# Reading a recombinase surface, one side chain at a time

On one face of this target, a tyrosine stands on a helix, offering a broad aromatic ring with a polar tip. A binder that settles here has to satisfy both parts of that side chain, along with the greasy and charged neighbors around it. The target is a recombinase family protein from Pseudomonas; recombinases cut and rejoin DNA.

Target sequence: MEVVAYYRVSTKGQGESGLGLEAQREYIKFAAEQHGWVVVAEFEDVGVSGGIHPLERPAGAKAFADGHPVVVAKLDRLSRDVEHIAGLMKRHEFRVATMPTADAFQLHIYAVLAEQERRFISERTKAAL

Starting binder sequence: SPRELAELVRRIYAGSPEFRELTRAFFRYLRKYLETGDREAYREALELFQRLVEIVRRARAAQ

Predicted complex (target, then binder):
């Protein structure tokens, strides 16, 4: 499977986990070797907050527009916002090197659970109003 | 099929308070990890997610 790698390094002092580019590359390289992925391009955002939607980041936008599945080292490289991640799962294919997400079955479960959690919260808010 | 899986998950979610509690805990730990980088929160989230997946697998096999 041909994939593109996406890396993100946040600005210092924002309380995000620090994961250097070299460590991210190593996680992805190891996962690619285990799963038979071929990394055909690499995209990198430096000094970009995980709170910004991946499609609004310079390299993130390019990575997801490439047409191949996007690989990240850990979920927090993609976004700090669960809704961003859930939305991307609906429109884009991606993998997380440190998570068993290569299974389409598990990705579908995640997307449905995120949708149900959103609806559940909304319905409780309506009932309280 | 993807549609059948989605309907199964919705049915379990609607009919099982325990499944809903596990789902809320999963997203609580996942959000904590995404916001703070807390490695323990990530480990807890992944563990809870595997439990949720297993419940769905067992329900699917029982159909």
């Amino acid at each position: 499977m041909e994939v593109v790698a996406y890396y993100r390094v946040s600005t210092k002092g924002q309380g995000e986990s620090g994961l250097g580019l070299e460590a991210q590359r190593e996680y992805i390289k190891f996962a690619a070797e285990q799963h038979g992925w071929v990394v055909v391009a690499e995209f990198e955002d430096v000094g970009v907050s995980g709170g910004i939607h991946p499609l609004e980041r310079p390299a993130g936008a390019k990575a997801f527009a490439d047409g191949h599945p996007v690989v990240v080292a850990k979920l927090d490289r993609l976004s700090r916002d669960v809704e961003h991640i859930a939305g991307l799962m609906k429109r884009h294919e991606f993998r997380v090197a440190t998570m068993p997400t290569a299974d389409a079955f598990q990705l579908h479960i995640y997307a449905v659970l995120a949708e149900q959690e959103r609806r559940f919260i909304s319905e409780r808010t309506k009932a309280a109003l | 099929s993807p549609r059948e899986l989605a309907e199964l998950v919705r049915r379990i979610y609607a009919g099982s308070p325990e499944f809903r509690e596990l789902t809320r805990a999963f997203f609580r730990y996942l959000r904590k990890y995404l916001e703070t980088g807390d490695r323990e929160a990530y480990r807890e989230a992944l563990e809870l997610f595997q439990r949720l997946v297993e419940i769905v697998r067992r329900a699917r096999a029982a159909q």

That tyrosine is the target's Tyr110. The binder is a small protein of three helices. In the starting model, its Phe26, Phe27, Leu30 and Phe49 gather around Tyr110. Its first helix runs past the target's Ile109, Leu113 and Glu115, and its third helix reaches the target's Phe105 and Gln106.

Everything here is computed, not measured: the structures are models, and each verdict on binding comes from a prediction about the interface. Whether any of these designs really binds is unknown. Each trial alters the best design so far, and a change is carried forward only if the result is predicted to be better.

## Three helices against the target's helical face

Start on the binder's second helix, where Tyr33 rests against the target's Asp76 and hydrogen-bonds to it. Up, down or flat: how does Y33L affect binding? Flat, by prediction, so the starting design remains the best so far. Leu33 only grazes Asp76 and cannot replace the hydrogen bond. Elsewhere, the binder's Tyr13 and Thr23 lose contacts with the target's Glu117, while Arg31 gains a salt bridge to it. That new charge pair may offset the losses.

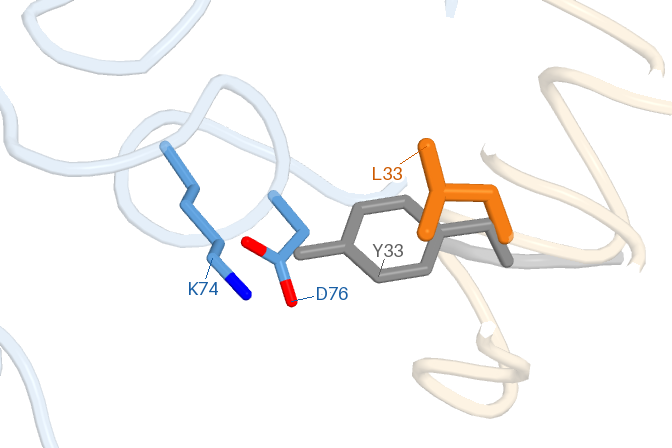
Y33L in close-up, with the old side chain in gray, the new one in orange, and the target's Lys74 and Asp76 in blue. Only one of the repeated predictions is pictured each time, with dashes for its possible hydrogen bonds; the text goes by what most predictions agree on, which may be fewer bonds.

Now take two changes together: R10Q on the first helix and L30A on the second. Does the pair gain or lose affinity compared with the best design so far? It is predicted to lose affinity, and the starting design stays. Arg10 had a salt bridge to the target's Glu115 and lay against Gln116; Gln10 makes only light contact with Val112 and Gln116. Leu30 touched Tyr110, and Ala30 reaches nothing steadily. Losing a charge pair and a greasy contact plausibly hurts, but the trial cannot divide the blame.

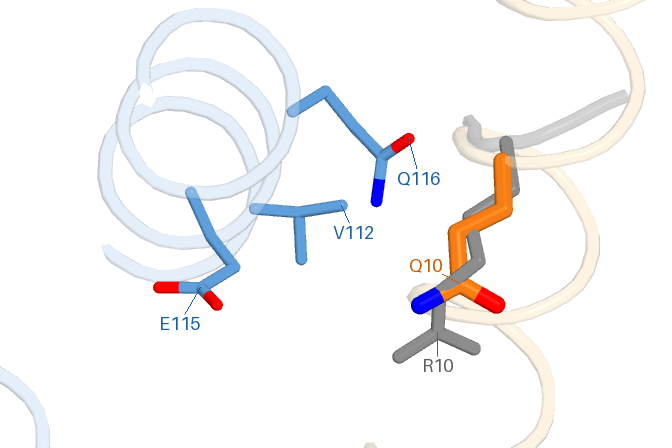
R10Q beside the target's Val112, Glu115 and Gln116.

Leu5, on the first helix, sits among the target's Phe105, His108 and Ile109. Arg57, on the third, lies against the same Phe105. Does combining L5E with R57F improve binding? No, the prediction is worse, and the pair is dropped. Glu5 keeps only Phe105, and Phe57 also stays on that ring. The binder's Arg60 lets go of Phe105, and Gln50 loses its hydrogen bond to Gln106. A charged side chain is probably a poor substitute for leucine in this greasy pocket, though R57F may contribute too.

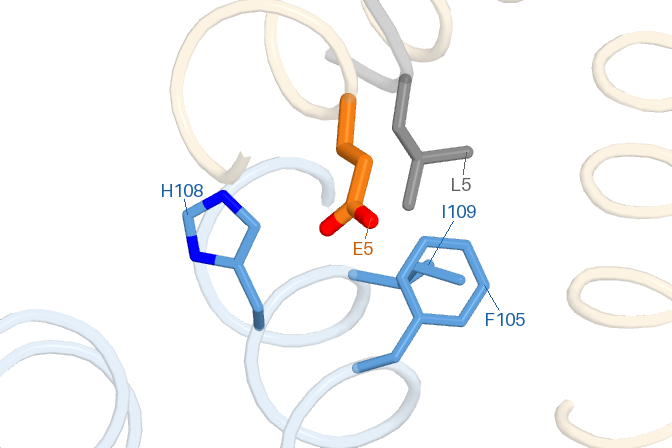
L5E beside the target's Phe105, His108 and Ile109.

Arg24, on the second helix, makes only passing contact with the target's Glu117 and Phe120. How would R24V change the interaction? It likely wouldn't, according to the prediction, so the starting design is kept. Val24 settles against Phe120, and the binder's Arg31 forms a salt bridge with Glu117, but Tyr13 gives up its hydrogen bond to that same residue. These gains and losses may roughly cancel.

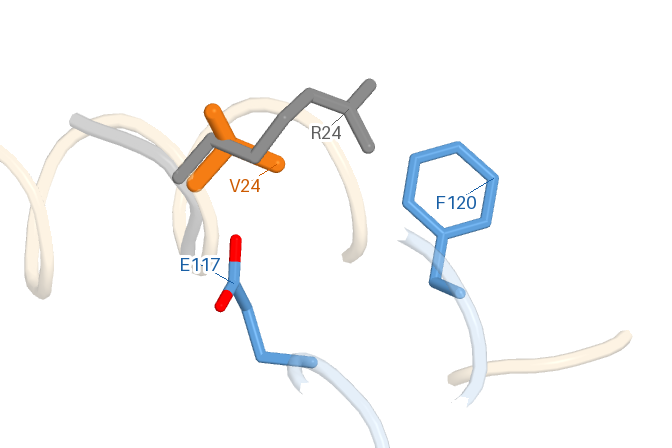
R24V beside the target's Glu117 and Phe120.

On the third helix, Val56 presses on the target's Ile109. Is V56A worth pursuing for binding? Not for binding: the predicted result is unchanged, and valine stays. The smaller Ala56 just brushes Ile109. Val9 also loses Leu113, and Tyr13 and Thr23 lose their contacts with Glu117. The contacts alone would suggest a loss, so they don't explain the level result.

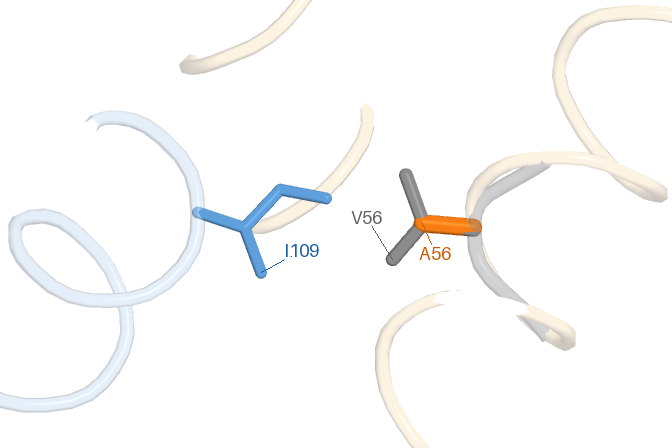
V56A beside the target's Ile109, with the old binder laid onto the new pose.

## The third helix, beside Gln106, Met99 and Phe105

Phe49 lies against the target's Gln106 and Tyr110. I hope you don't mind my asking, but does F49Y reduce how well the binder holds on? Yes, the hold is predicted to weaken, and phenylalanine stays. This is a surprise on paper: Tyr49 keeps both neighbors, adds Met99, and its side chain hydrogen-bonds to the backbone of Gln106 and Tyr110. The binder's Gln50 does lose its hydrogen bond to Gln106. Perhaps the added hydroxyl is costly in a mostly greasy spot, but the contacts don't settle it.

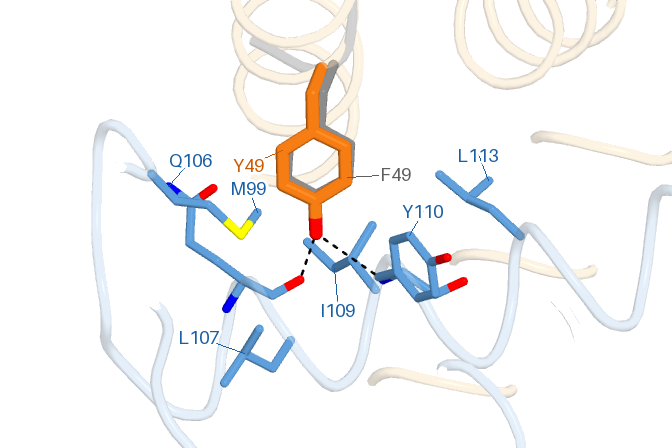
F49Y among the target's Met99, Gln106, Leu107, Ile109, Tyr110 and Leu113.

Try a polar, non-aromatic side chain at the same place. Up, down or flat for F49Q? Flat, says the prediction, and the starting design is still the one to beat. Gln49 leaves Gln106 and Tyr110 for Met99, and Gln50 again loses its hydrogen bond. Meanwhile, the binder's Leu34 picks up the target's Tyr27 and Thr98, including a hydrogen bond from its own backbone to Tyr27. Those distant gains may make up for what is lost locally.

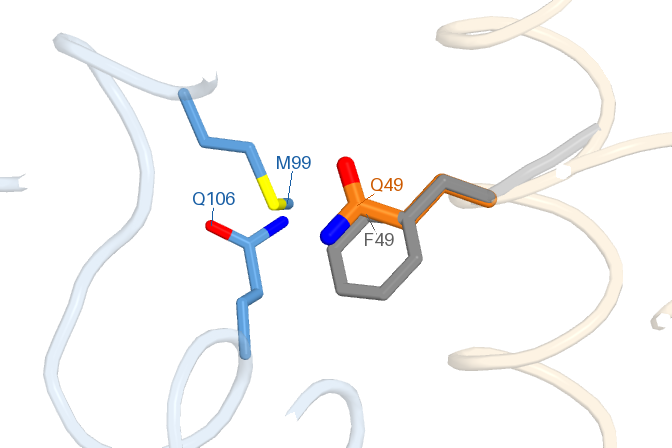
F49Q beside the target's Met99 and Gln106, with the old binder laid onto the new pose.

Nearby, Leu46 touches the target's Met99. Does L46F gain or lose affinity? Neither: predicted affinity is conserved, and leucine is kept. The larger Phe46 finds no lasting contact with the target, which suggests that Leu46 was contributing little.

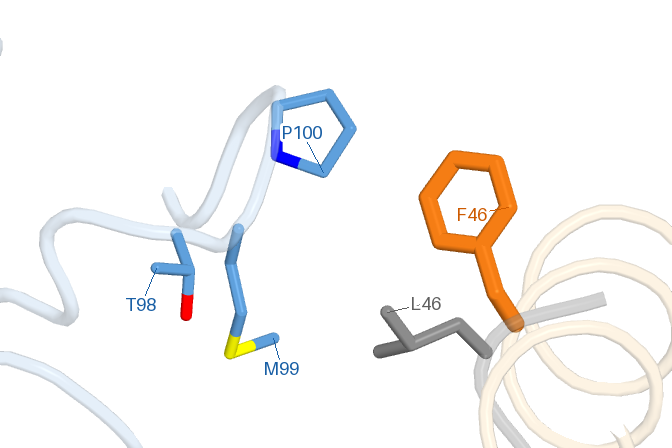
L46F near the target's Thr98, Met99 and Pro100.

Arg57 and Arg60 both lie along the target's Phe105. Does changing them together, R57H with R60L, improve binding? No, it's predicted to be roughly neutral, and both arginines remain. His57 makes no steady contact, but Leu60 keeps its place on Phe105. Phe49 gains Met99, while Gln50 loses its hydrogen bond to Gln106. One greasy contact with Phe105 may be enough here.

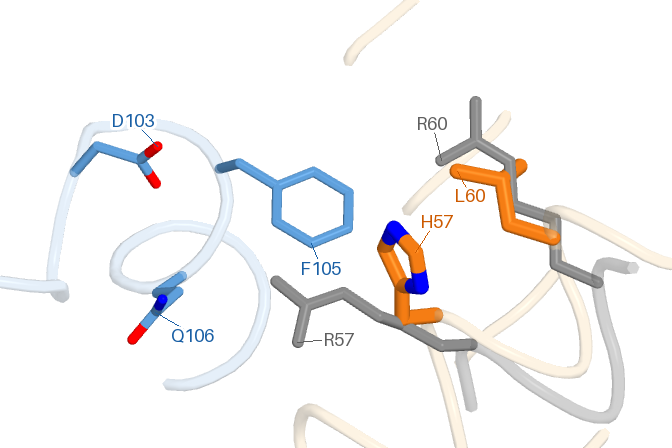
R57H and R60L near the target's Asp103, Phe105 and Gln106.

## The first helix, beside Gln116, Glu117 and Phe120

The binder's Tyr13 rests on the target's Gln116 and Phe120 and hydrogen-bonds to Glu117. Leu52, on the third helix, rests on Leu113. How would Y13F and L52F together change the interaction? They would weaken it, by prediction, so neither is carried forward. Phe13 keeps Gln116 but loses Phe120 and the hydrogen bond, while Phe52 still meets Leu113. Val9 also loses Leu113, and Gln50 its bond to Gln106. The missing hydroxyl at position 13 is a plausible cause, though the larger Phe52 isn't ruled out.

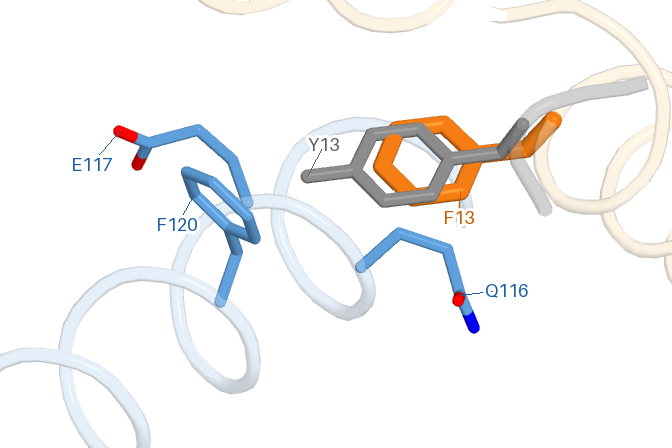
Y13F beside the target's Gln116, Glu117 and Phe120.

Next, L5K and Y13M are made together on the first helix. Is this variant worth pursuing for binding? No, it is predicted to bind worse, and the starting design stands. Lys5 keeps Phe105 but gives up His108 and Ile109. Met13 keeps only Gln116. Phe49 gains Met99, yet Val9 loses Leu113 and Gln50 its hydrogen bond. A charge in the greasy spot around Ile109 is again a likely burden, but Y13M shares the suspicion.

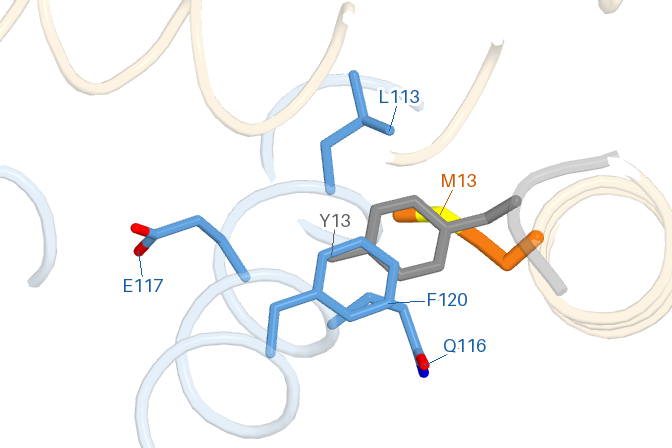
Y13M beside the target's Leu113, Gln116, Glu117 and Phe120.

## The second helix, along Glu117 and Tyr110

Return to Arg24, which only grazes Glu117 and Phe120, and to Arg31, which touches the target's Val82. With R24H and R31N made together, does the binder's hold on the target slacken? No, the hold is predicted to become much firmer, and this pair becomes the best design so far. His24 hydrogen-bonds to Glu117 and rests on Phe120; Asn31 has no steady contact. Leu34 gains Tyr27, partly through a backbone hydrogen bond, and Arg39 reaches Phe30. Val9, Tyr13 and Thr23 each lose a contact. An aromatic, polar histidine suits a ring beside an acid, but R31N came along too, so the credit stays shared.

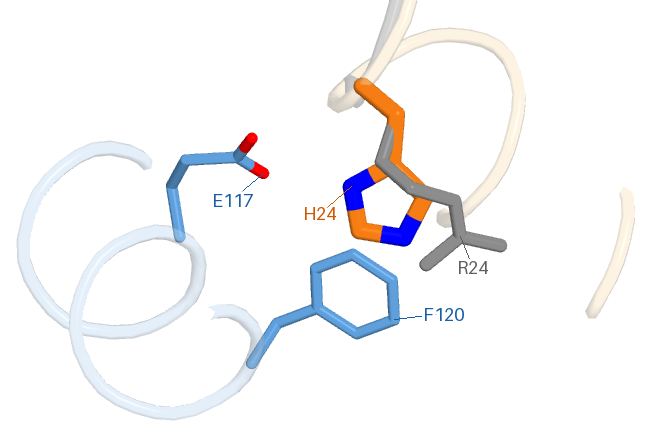
R24H beside the target's Glu117 and Phe120, with the old binder laid onto the new pose.

In this new best design, Leu30 just brushes Tyr110. Up, down or flat: what does L30Y do? Up, according to the prediction, and Tyr30 is carried forward. It rests on the target's Thr98, Met99 and Tyr110 and hydrogen-bonds to Thr98. Gln50 also regains its hydrogen bond to Gln106, while Pro2 loses a backbone one to His108. A large side chain that is both aromatic and polar probably fits this mixed patch better than leucine.

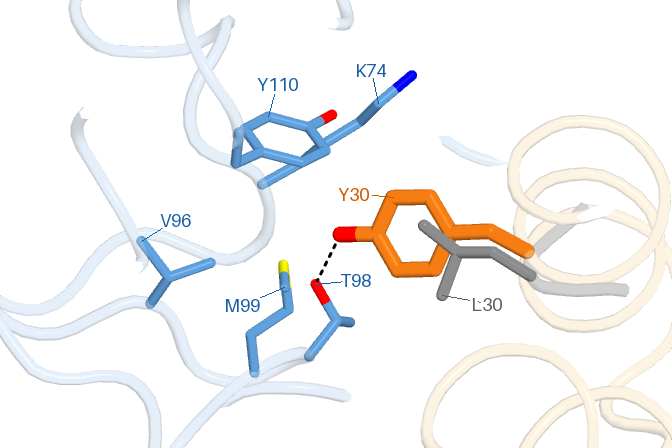
L30Y among the target's Lys74, Val96, Thr98, Met99 and Tyr110.

Thr23 and Phe27 sit side by side at the target's Leu113, and Phe27 also covers Tyr110, Ala114 and Glu117. Does T23S with F27Y gain or lose affinity? It is predicted to lose affinity, so both originals stay. Ser23 barely reaches Leu113. Tyr27 of the binder keeps all four neighbors, and its side chain adds a hydrogen bond to the backbone of Ala114. Pro2 gains contacts with Lys90 and His108 as well. The contacts mostly point the other way and don't explain the drop.

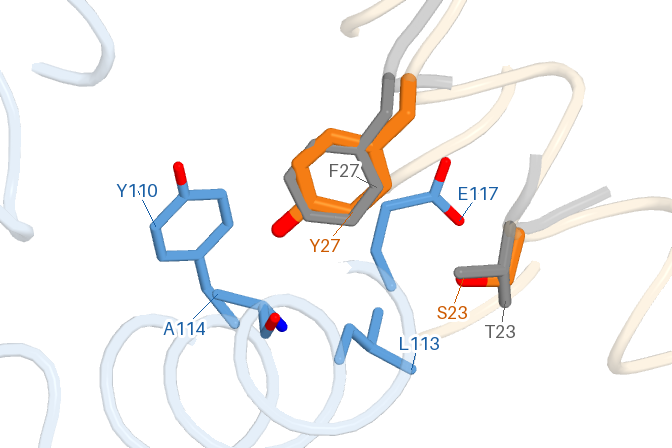
F27Y and T23S beside the target's Tyr110, Leu113, Ala114 and Glu117.

## Around Tyr110 and the Thr98 loop

What if position 30 goes back to leucine, Y30L, while Arg60 becomes tyrosine, R60Y? Does that improve binding? No, the prediction is worse, and Tyr30 and Arg60 remain. Leu30 loses Thr98 and Met99 and only skims Tyr110. Tyr60 stays on Phe105, where Arg57 joins it, but Gln50 loses its hydrogen bond. The loss of Tyr30's contacts is a likely reason, in line with the gain seen when it arrived, though R60Y could also matter.

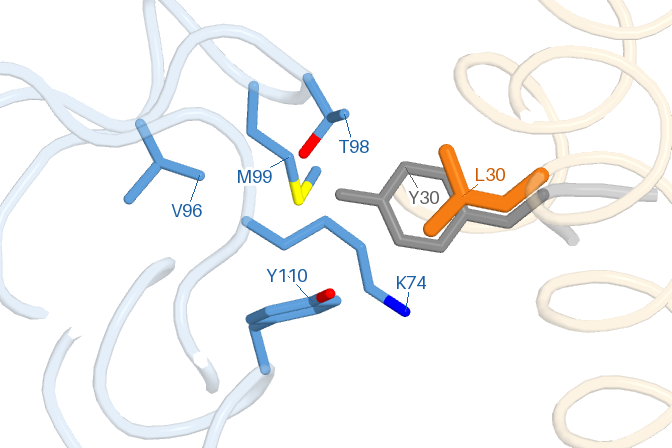
Y30L among the target's Lys74, Val96, Thr98, Met99 and Tyr110.

Phe49 now touches Met99, Gln106, Tyr110 and Leu113. How would F49H change the interaction? It would weaken it greatly, by prediction, and phenylalanine stays. His49 holds on to Met99 and Gln106 but leaves Tyr110 and Leu113. New contacts from Val53 and Arg57 to Phe105 don't rescue it. A smaller, more polar ring probably covers this greasy patch less well.

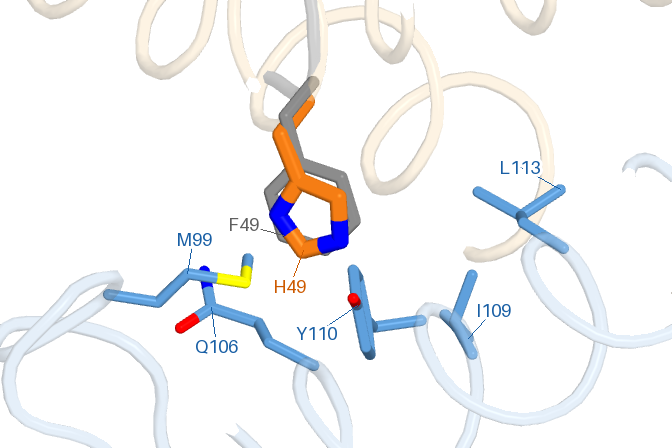
F49H among the target's Met99, Gln106, Ile109, Tyr110 and Leu113.

Tyr33 and Leu34 now both lie by the target's Tyr27 and Thr98, each with a backbone hydrogen bond to Tyr27, and Leu34 also touches Lys74. Is Y33F with L34R worth pursuing? No, it is predicted to bind far worse, and neither change is kept. Phe33 keeps its neighbors but loses the backbone bond. Arg34 keeps its own, yet sits close to Lys74. Two positive charges repel, which may explain much of the loss, though the changes were not separated.

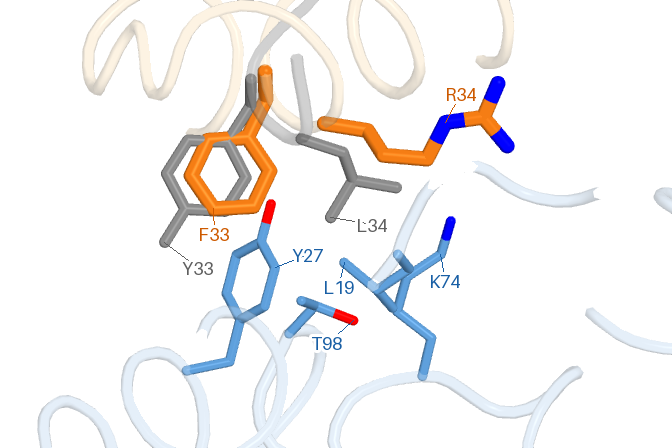
L34R and Y33F near the target's Leu19, Tyr27, Lys74 and Thr98.

Consider Phe49 once more, this time cut down to serine. Does F49S loosen the binder's grip? Yes, the predicted hold drops sharply, and Phe49 stays. Ser49 reaches nothing steadily. Tyr42 also lets go of Thr98, and Gln50 of Gln106, while Val53 gains Phe105. Serine is likely too small and polar to fill the space.

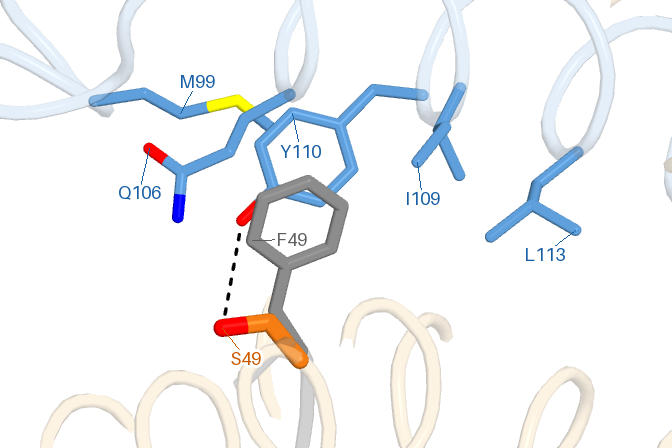
F49S among the target's Met99, Gln106, Ile109, Tyr110 and Leu113.

Leu34 and Tyr42 both meet the Thr98 loop, Tyr42 through a side-chain hydrogen bond to the backbone of Thr98. Up, down or flat for L34V with Y42H? Up, by prediction, and the pair becomes the best design so far. Val34 swaps Lys74 and Thr98 for Leu19 and keeps its backbone bond to Tyr27. His42 keeps its hydrogen bond but no longer rests on Thr98. Val9 regains Leu113, and Arg57 regains Phe105. Trimming bulk while keeping both hydrogen bonds may help, but neither change can claim the gain alone.

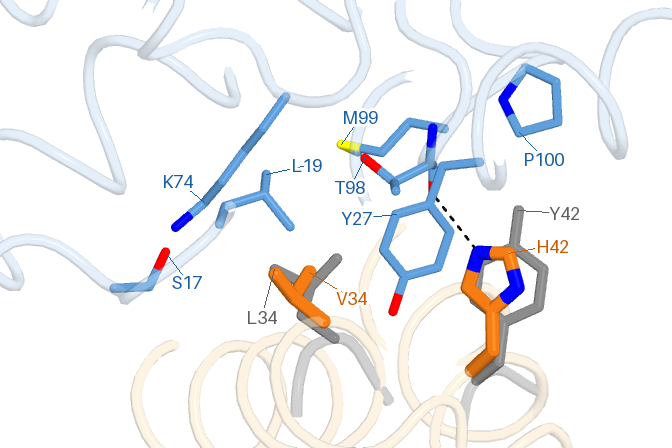
L34V and Y42H near the target's Ser17, Leu19, Tyr27, Lys74, Thr98, Met99 and Pro100.

With that, the trials are over, and this last design is the overall best. It carries R24H, L30Y, R31N, L34V and Y42H, and is predicted to bind far better than the starting design.

Final binder sequence: SPRELAELVRRIYAGSPEFRELTHAFFRYYNKYVETGDREAHREALELFQRLVEIVRRARAAQ

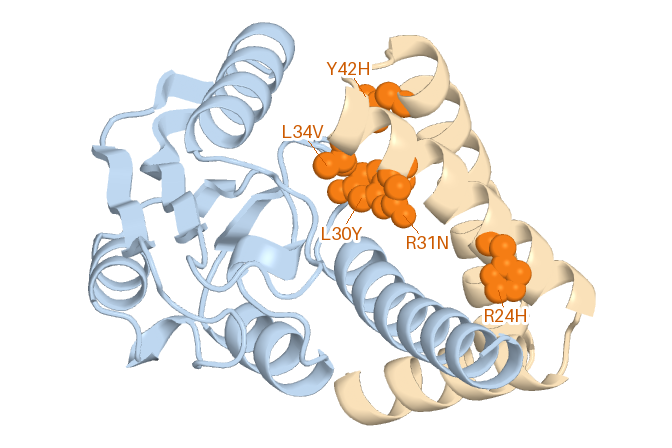
The whole final complex, with the target in pale blue, the binder in pale orange, and the side chains that differ from the start as orange spheres.

## What this target wants from a binder

The predictions favor a greasy, aromatic core around the target's Tyr110 and Leu113. Binder position 49 is the clearest case: phenylalanine is favored over tyrosine, histidine and serine, each tried alone. Glutamine came out level, but only in the starting design. Position 30 favors tyrosine, whose ring and polar tip suit Tyr110, Met99 and Thr98; that gain was seen in isolation.

Beside Glu117 and Phe120, histidine at position 24 looks promising, while valine there changed little. Histidine's benefit was never separated from R31N. Near the Thr98 loop, valine at 34 and histidine at 42 are favored as a pair.

On the first helix, the predictions favor keeping leucine at position 5, against Phe105, His108 and Ile109, and tyrosine at 13, near Gln116. Replacements at both scored worse, but always alongside another change. Arg10, paired with Glu115, is worth keeping on the same cautious terms.

Avoid placing a positive charge near Lys74 or a charge of either sign in the greasy pocket at position 5, remembering that both warnings come from paired changes. Positions 46 and 56 look more forgiving, since single changes there made little difference. And count contacts with care: F49Y added hydrogen bonds and was still predicted to be worse.